Changing a minibinder against an ArsR-type protein

The target was an HTH arsR-type domain-containing protein from the Terrabacteria group.

Target sequence: MMSKYENYDLAVNEMSEDELSDLADLFKMFSDSTRIKILYDLLEGEKNVGEITKDLGMNQSAISHQLKLLKTSKLIKSRREGKAMIYSLADDHVKTIIATGKEHIEED

Starting binder sequence: SKEIEEIKRKLAEVRAEIIETTAQYGRLANKYAELKRTGASKFKIKITSFAMKMAALAINDLELLYEKLEARLEEAEKAEQ

All structures and binding effects described here were predicted by computation, and none was measured.

In round 1, E17Q kept predicted binding steady, so the starting design remained the baseline. Glu17, on the binder's first helix, had formed a salt bridge with target Lys28 while lying near the similarly charged target Asp25. Glutamine hydrogen-bonded to Lys28 instead. Giving up an attraction and a repulsion together may have balanced out.

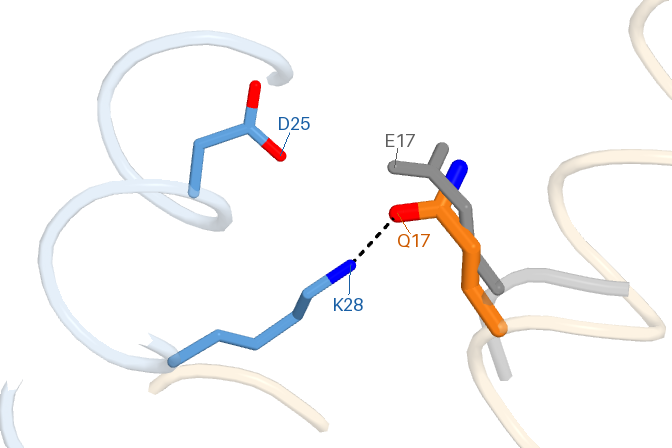
E17Q beside target Asp25 and Lys28, with the old side chain gray, the new one orange and target residues blue. Throughout, dashed lines are the polar contacts of just the one model drawn; the text follows the consensus of the predictions, so the two can differ.

With M54Y/L57V/A58L/R72N in round 2, the complex was predicted to be far looser than the baseline's. On the binder's second helix, Met54, Leu57 and Ala58 had all touched target Phe27, while Arg72 paired with target Glu17. The variant could not be placed reliably. Larger side chains at 54 and 58 may have crowded Phe27, but no single change could be blamed.

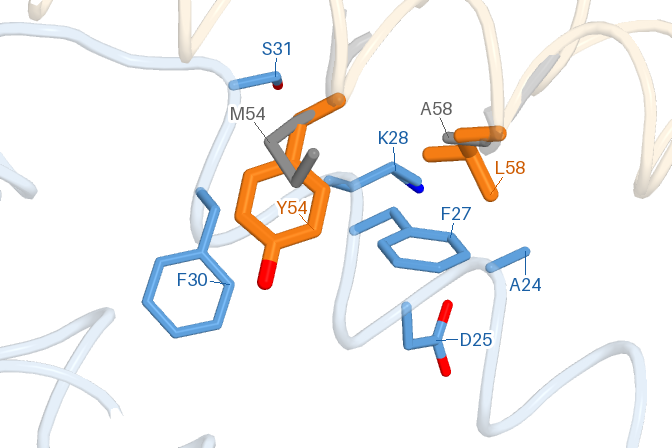
M54Y and A58L laid onto the earlier pose, near target Phe27, Lys28, Phe30 and Ser31.

Round 3's substitutions, I47D/A55H/L69A/R72Y, greatly reduced predicted affinity. Along the binder's second helix, Ile47 had rested against target Ile36 and Lys37, Ala55 had grazed target Ser31, and Leu69 and Arg72 had met target Glu17. No dependable arrangement emerged. Burying aspartate beside a hydrophobic residue is usually costly, which made I47D one plausible cause.

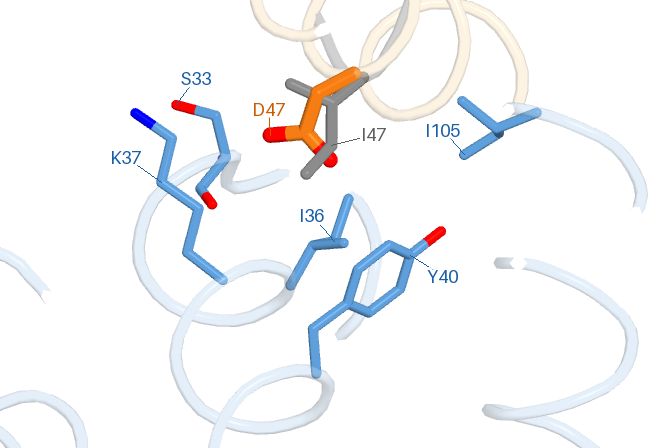
I47D laid onto the earlier pose, near target Ile36, Lys37 and Tyr40.

In round 4, M54I yielded a binder expected to grip far less firmly than the baseline. Binder Met54 had nestled against target Phe27, Phe30 and Ser31, and with isoleucine the binding mode became uncertain. Both residues are hydrophobic, so shape probably mattered: methionine is slender and flexible, whereas isoleucine branches next to the backbone.

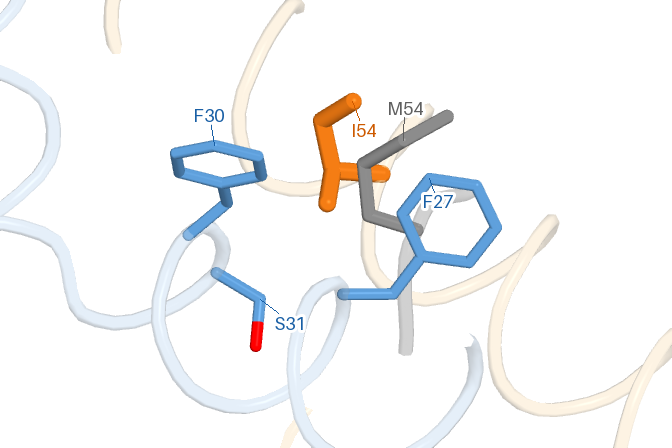
M54I with target Phe27, Phe30 and Ser31.

Round 5 tried T21V/Q24F/K31R/L62F, and the computed effect on binding was strongly unfavorable. On the binder's first helix, Thr21 had skimmed target Lys28, Gln24 had hydrogen-bonded to the backbone of target Ser31, and Lys31 to target Ser33. On the second, Leu62 had touched target Ala24. Phenylalanine cannot supply glutamine's hydrogen bond and adds bulk, but without a trustworthy structure the cause stayed open.

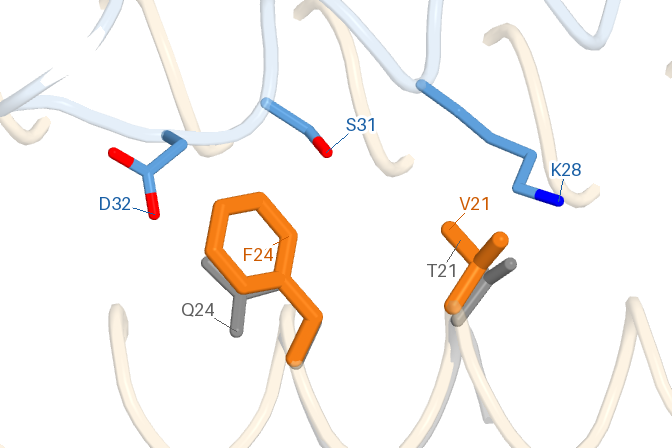
Q24F and T21V laid onto the earlier pose, with target Lys28, Ser31 and Asp32.

The D61V variant of round 6 was predicted to bind more strongly and became the baseline. Asp61, on the binder's second helix, had hydrogen-bonded to target Tyr8 but otherwise sat among the target's nonpolar Leu20, Ala24 and Phe27. Valine kept those nonpolar neighbors and added target Leu23. Avoiding the cost of stripping water from a charge probably outweighed the lost hydrogen bond. Nearby packing shifted too: binder Leu57, Ala58 and Leu64 lost touch with target Tyr8, Lys28 and Leu20 respectively, while binder Lys68 reached target Glu17.

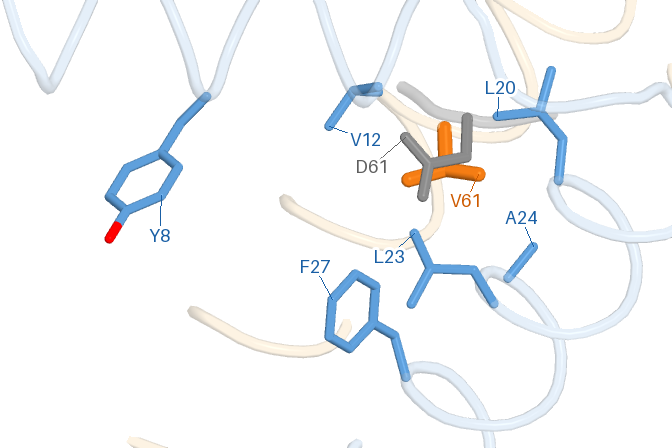
D61V among target Tyr8, Leu20, Leu23, Ala24 and Phe27.

In round 7, L69V left predicted binding about level and was not kept. Both side chains, late in the binder's second helix, lay against target Glu17, so leucine's extra length apparently added little.

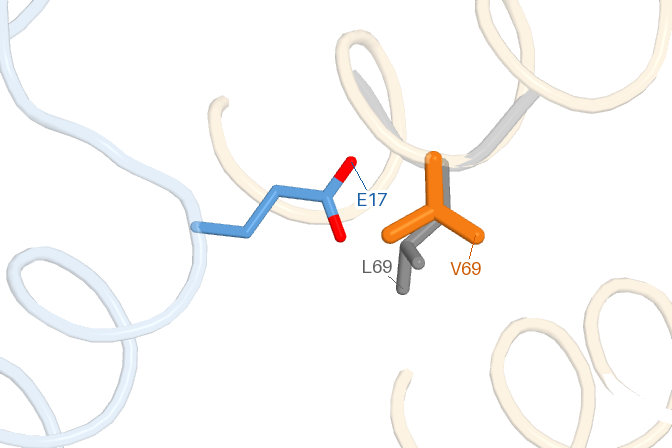
L69V beside target Glu17.

The complex bearing K46S/A51E/A55Q/L57E in round 8 was modelled as much looser than the baseline's. On the binder's second helix, Lys46 had leaned on target Ile105 and Asp108, whereas serine only brushed target Ile105 and Glu106. Binder Glu51 gained a hydrogen bond to the backbone of target Ser33, and binder Gln55 one to target Ser31, but binder Gln24 and Lys31 lost their bonds to those serines. The longer newcomers may have displaced the first helix's contacts. Binder Glu57 also put a negative charge against target Phe27.

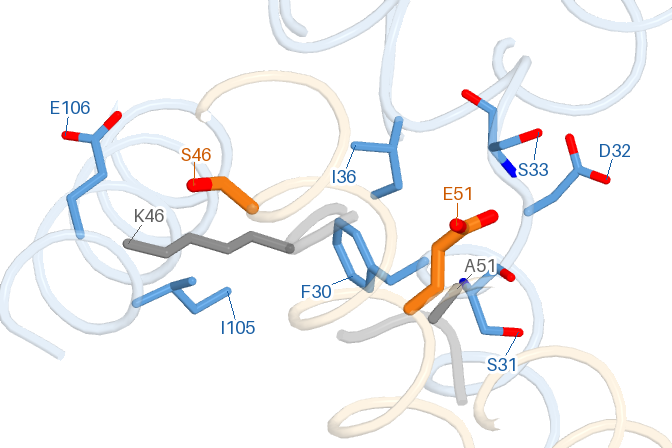
A51E and K46S with target Ser31, Ser33, Ile105 and Glu106.

The M54E substitution in round 9 reduced predicted affinity. Glutamate still touched target Phe30 and Ser31 but no longer Phe27. Elsewhere, binder Leu64 regained target Leu20 and binder Lys68 left target Glu17. Together with M54I, this suggested that the aromatic patch preferred both the nonpolar character and the shape of methionine.

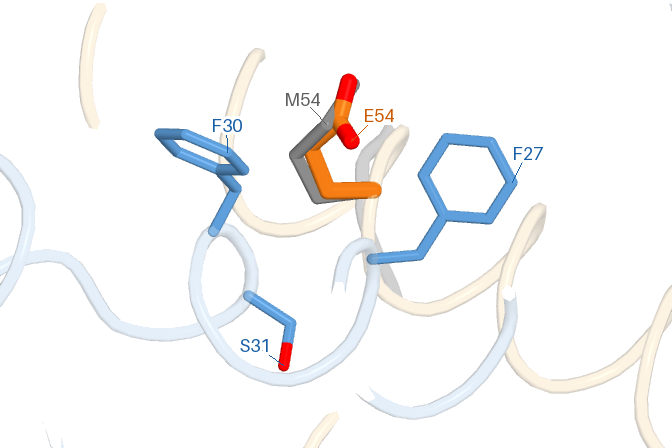
M54E with target Phe27, Phe30 and Ser31.

In round 10, Q24N/K31E/F43R/K44D gave a binder predicted to hold the target more firmly, and these changes joined D61V in the baseline. On the binder's first helix, Asn24 kept the hydrogen bond to the backbone of target Ser31 and added one to its side chain. Binder Glu31 still bonded to target Ser33, without lysine's repulsion from target Lys37. On the second helix, Arg43 traded phenylalanine's packing against target Tyr40 for a salt bridge with target Glu106, though near the positive target Lys102. Binder Asp44 formed a salt bridge with target Lys37, where lysine had had no stable partner. Better charge matching probably helped, but the gain belonged to the set.

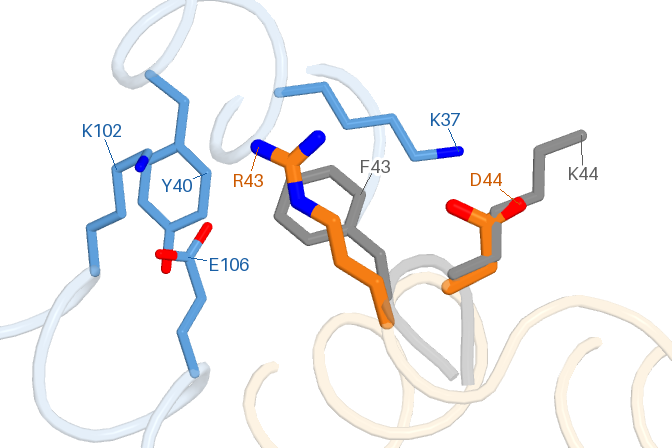
F43R and K44D with target Lys37, Tyr40, Lys102 and Glu106.

Round 11 tried D44W, and the predicted effect on binding was unfavorable. Tryptophan lay against target Lys37 but could not form aspartate's salt bridge. Charge pairing seemed more useful here than bulky packing, and the binder kept Asp44.

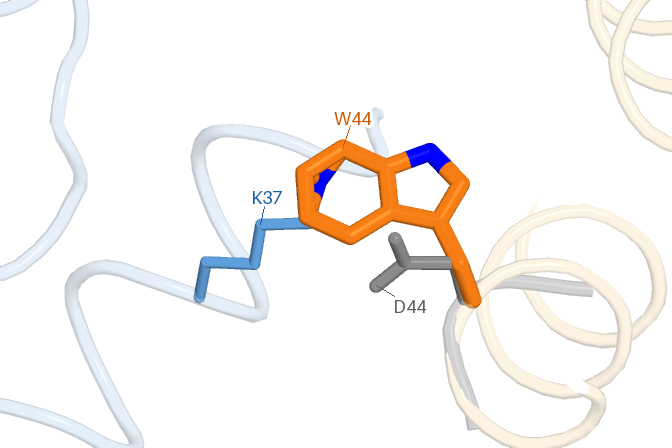
D44W beside target Lys37.

Round 12's variant, K42L/L57R/L65Y/E67M, was expected to bind about as strongly as the baseline and was set aside. On the binder's second helix, positions 42 and 67 had no lasting target contact before or after. Like the leucines they replaced, Arg57 lay against target Phe27, and Tyr65 against target Glu17, Leu20 and Ser21. Arginine's hydrocarbon stem and tyrosine's ring may have supplied similar packing.

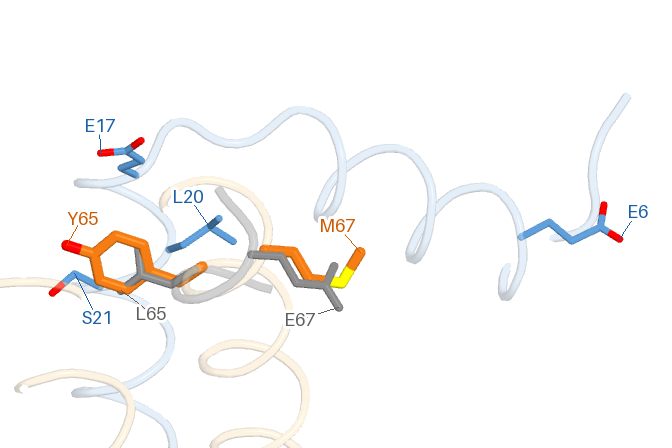
L65Y and E67M with target Glu6, Glu17, Leu20 and Ser21.

In round 13, S41P held modelled binding steady, and the baseline stood. The position lay in a binder loop, where neither serine nor proline consistently touched the target.

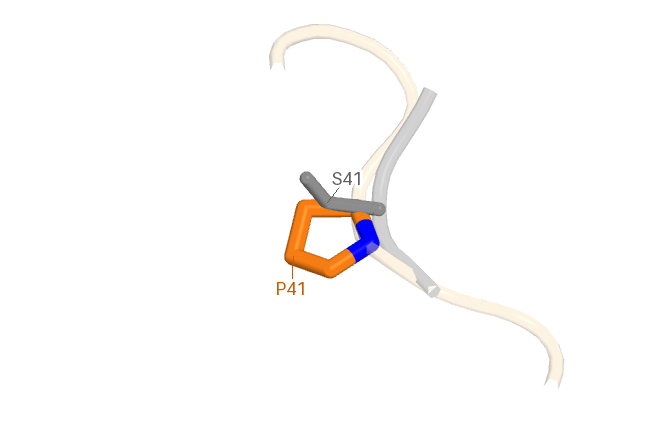
S41P, with no target residue close enough to be drawn.

With R72H in round 14, the complex was predicted to be about as tight as the baseline's, and the change was dropped. On the binder's second helix, the salt bridge to target Glu17 became a hydrogen bond, while binder Lys68 picked up target Ser16. A polar partner apparently sufficed at position 72.

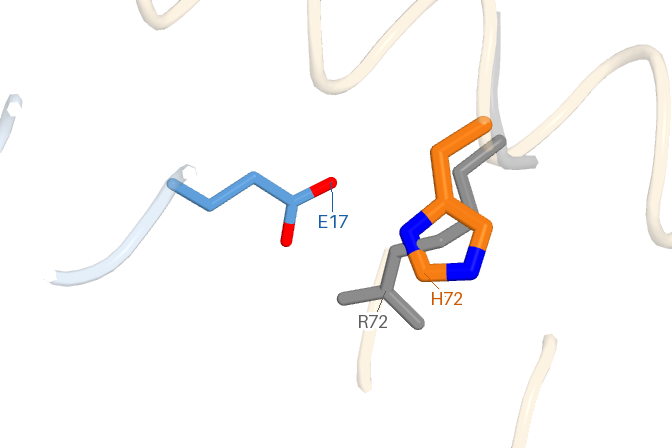
R72H beside target Glu17.

The D44L/I47Q/A55D/L57F substitutions of round 15 sharply reduced computed affinity. Binder position 44 lost its salt bridge to target Lys37. Binder Ile47 had contacted target Ser33, Ile36, Lys37 and Tyr40, whereas glutamine met target Ile105 instead. Binder Phe57 stayed on target Phe27, and binder Ala58 regained target Lys28. Binder Asp55 hydrogen-bonded to target Ser31, but binder Asn24 and Glu31 lost their bonds to target Ser31 and Ser33. As in round 8, a new bond from position 55 came with losses on the first helix, though neither round isolated the cause.

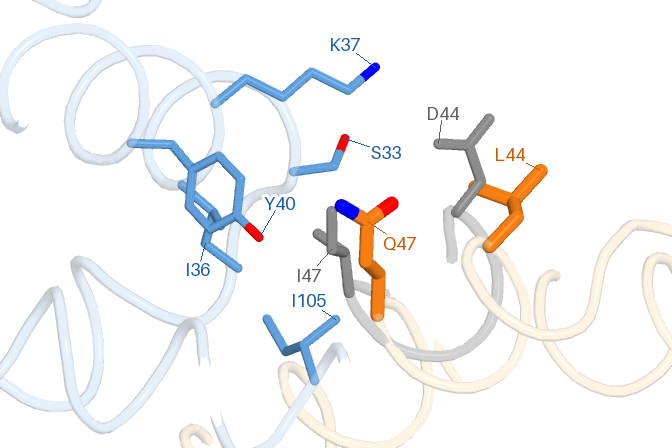
I47Q and D44L with target Ser33, Ile36, Lys37, Tyr40 and Ile105.

In round 16, E5A yielded a binder predicted to grip about as firmly as the baseline, and it was not adopted. Neither residue, early in the binder's first helix, made a persistent contact with the target.

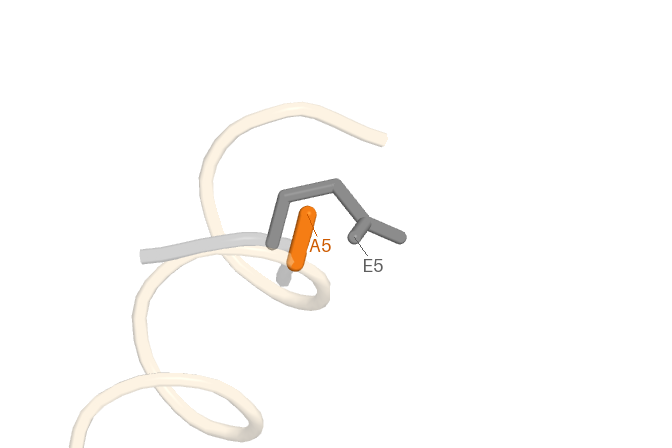
E5A, with no target residue near enough to be drawn.

The best design overall carried Q24N/K31E/F43R/K44D/D61V, from rounds 6 and 10. It was predicted to bind better than the start, and its interface was modelled with confidence.

Final binder sequence: SKEIEEIKRKLAEVRAEIIETTANYGRLANEYAELKRTGASKRDIKITSFAMKMAALAINVLELLYEKLEARLEEAEKAEQ

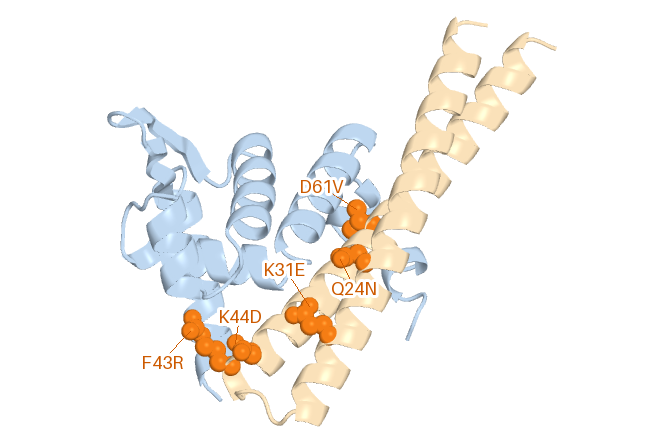
The whole final complex, with the target pale blue, the binder pale orange and side chains that differ from the start as orange spheres.

The predictions favored a largely nonpolar face on the binder's second helix. Val61 suited the patch of target Leu20, Leu23, Ala24 and Phe27, and flexible Met54 suited target Phe27 and Phe30. Binder Ile47 and Phe50 covered target Ile36, with small alanines at binder positions 51, 55 and 58, although Phe50 was never varied and the others changed only in groups. Around that face, the predictions favored matched polar partners: binder Asn24 and Glu31 for target Ser31 and Ser33, and binder Arg43 and Asp44 for target Glu106 and Lys37. Of these, only Asp44 was probed alone. Binder positions 17, 69 and 72 each tolerated a modest change.

The predictions argued against aspartate at 61, isoleucine or glutamate at 54, and trading the salt bridge at 44 for bulk. More tentatively, they disfavored polar residues at 47 and larger ones at 51, 55 and 58, even where these offered a new hydrogen bond.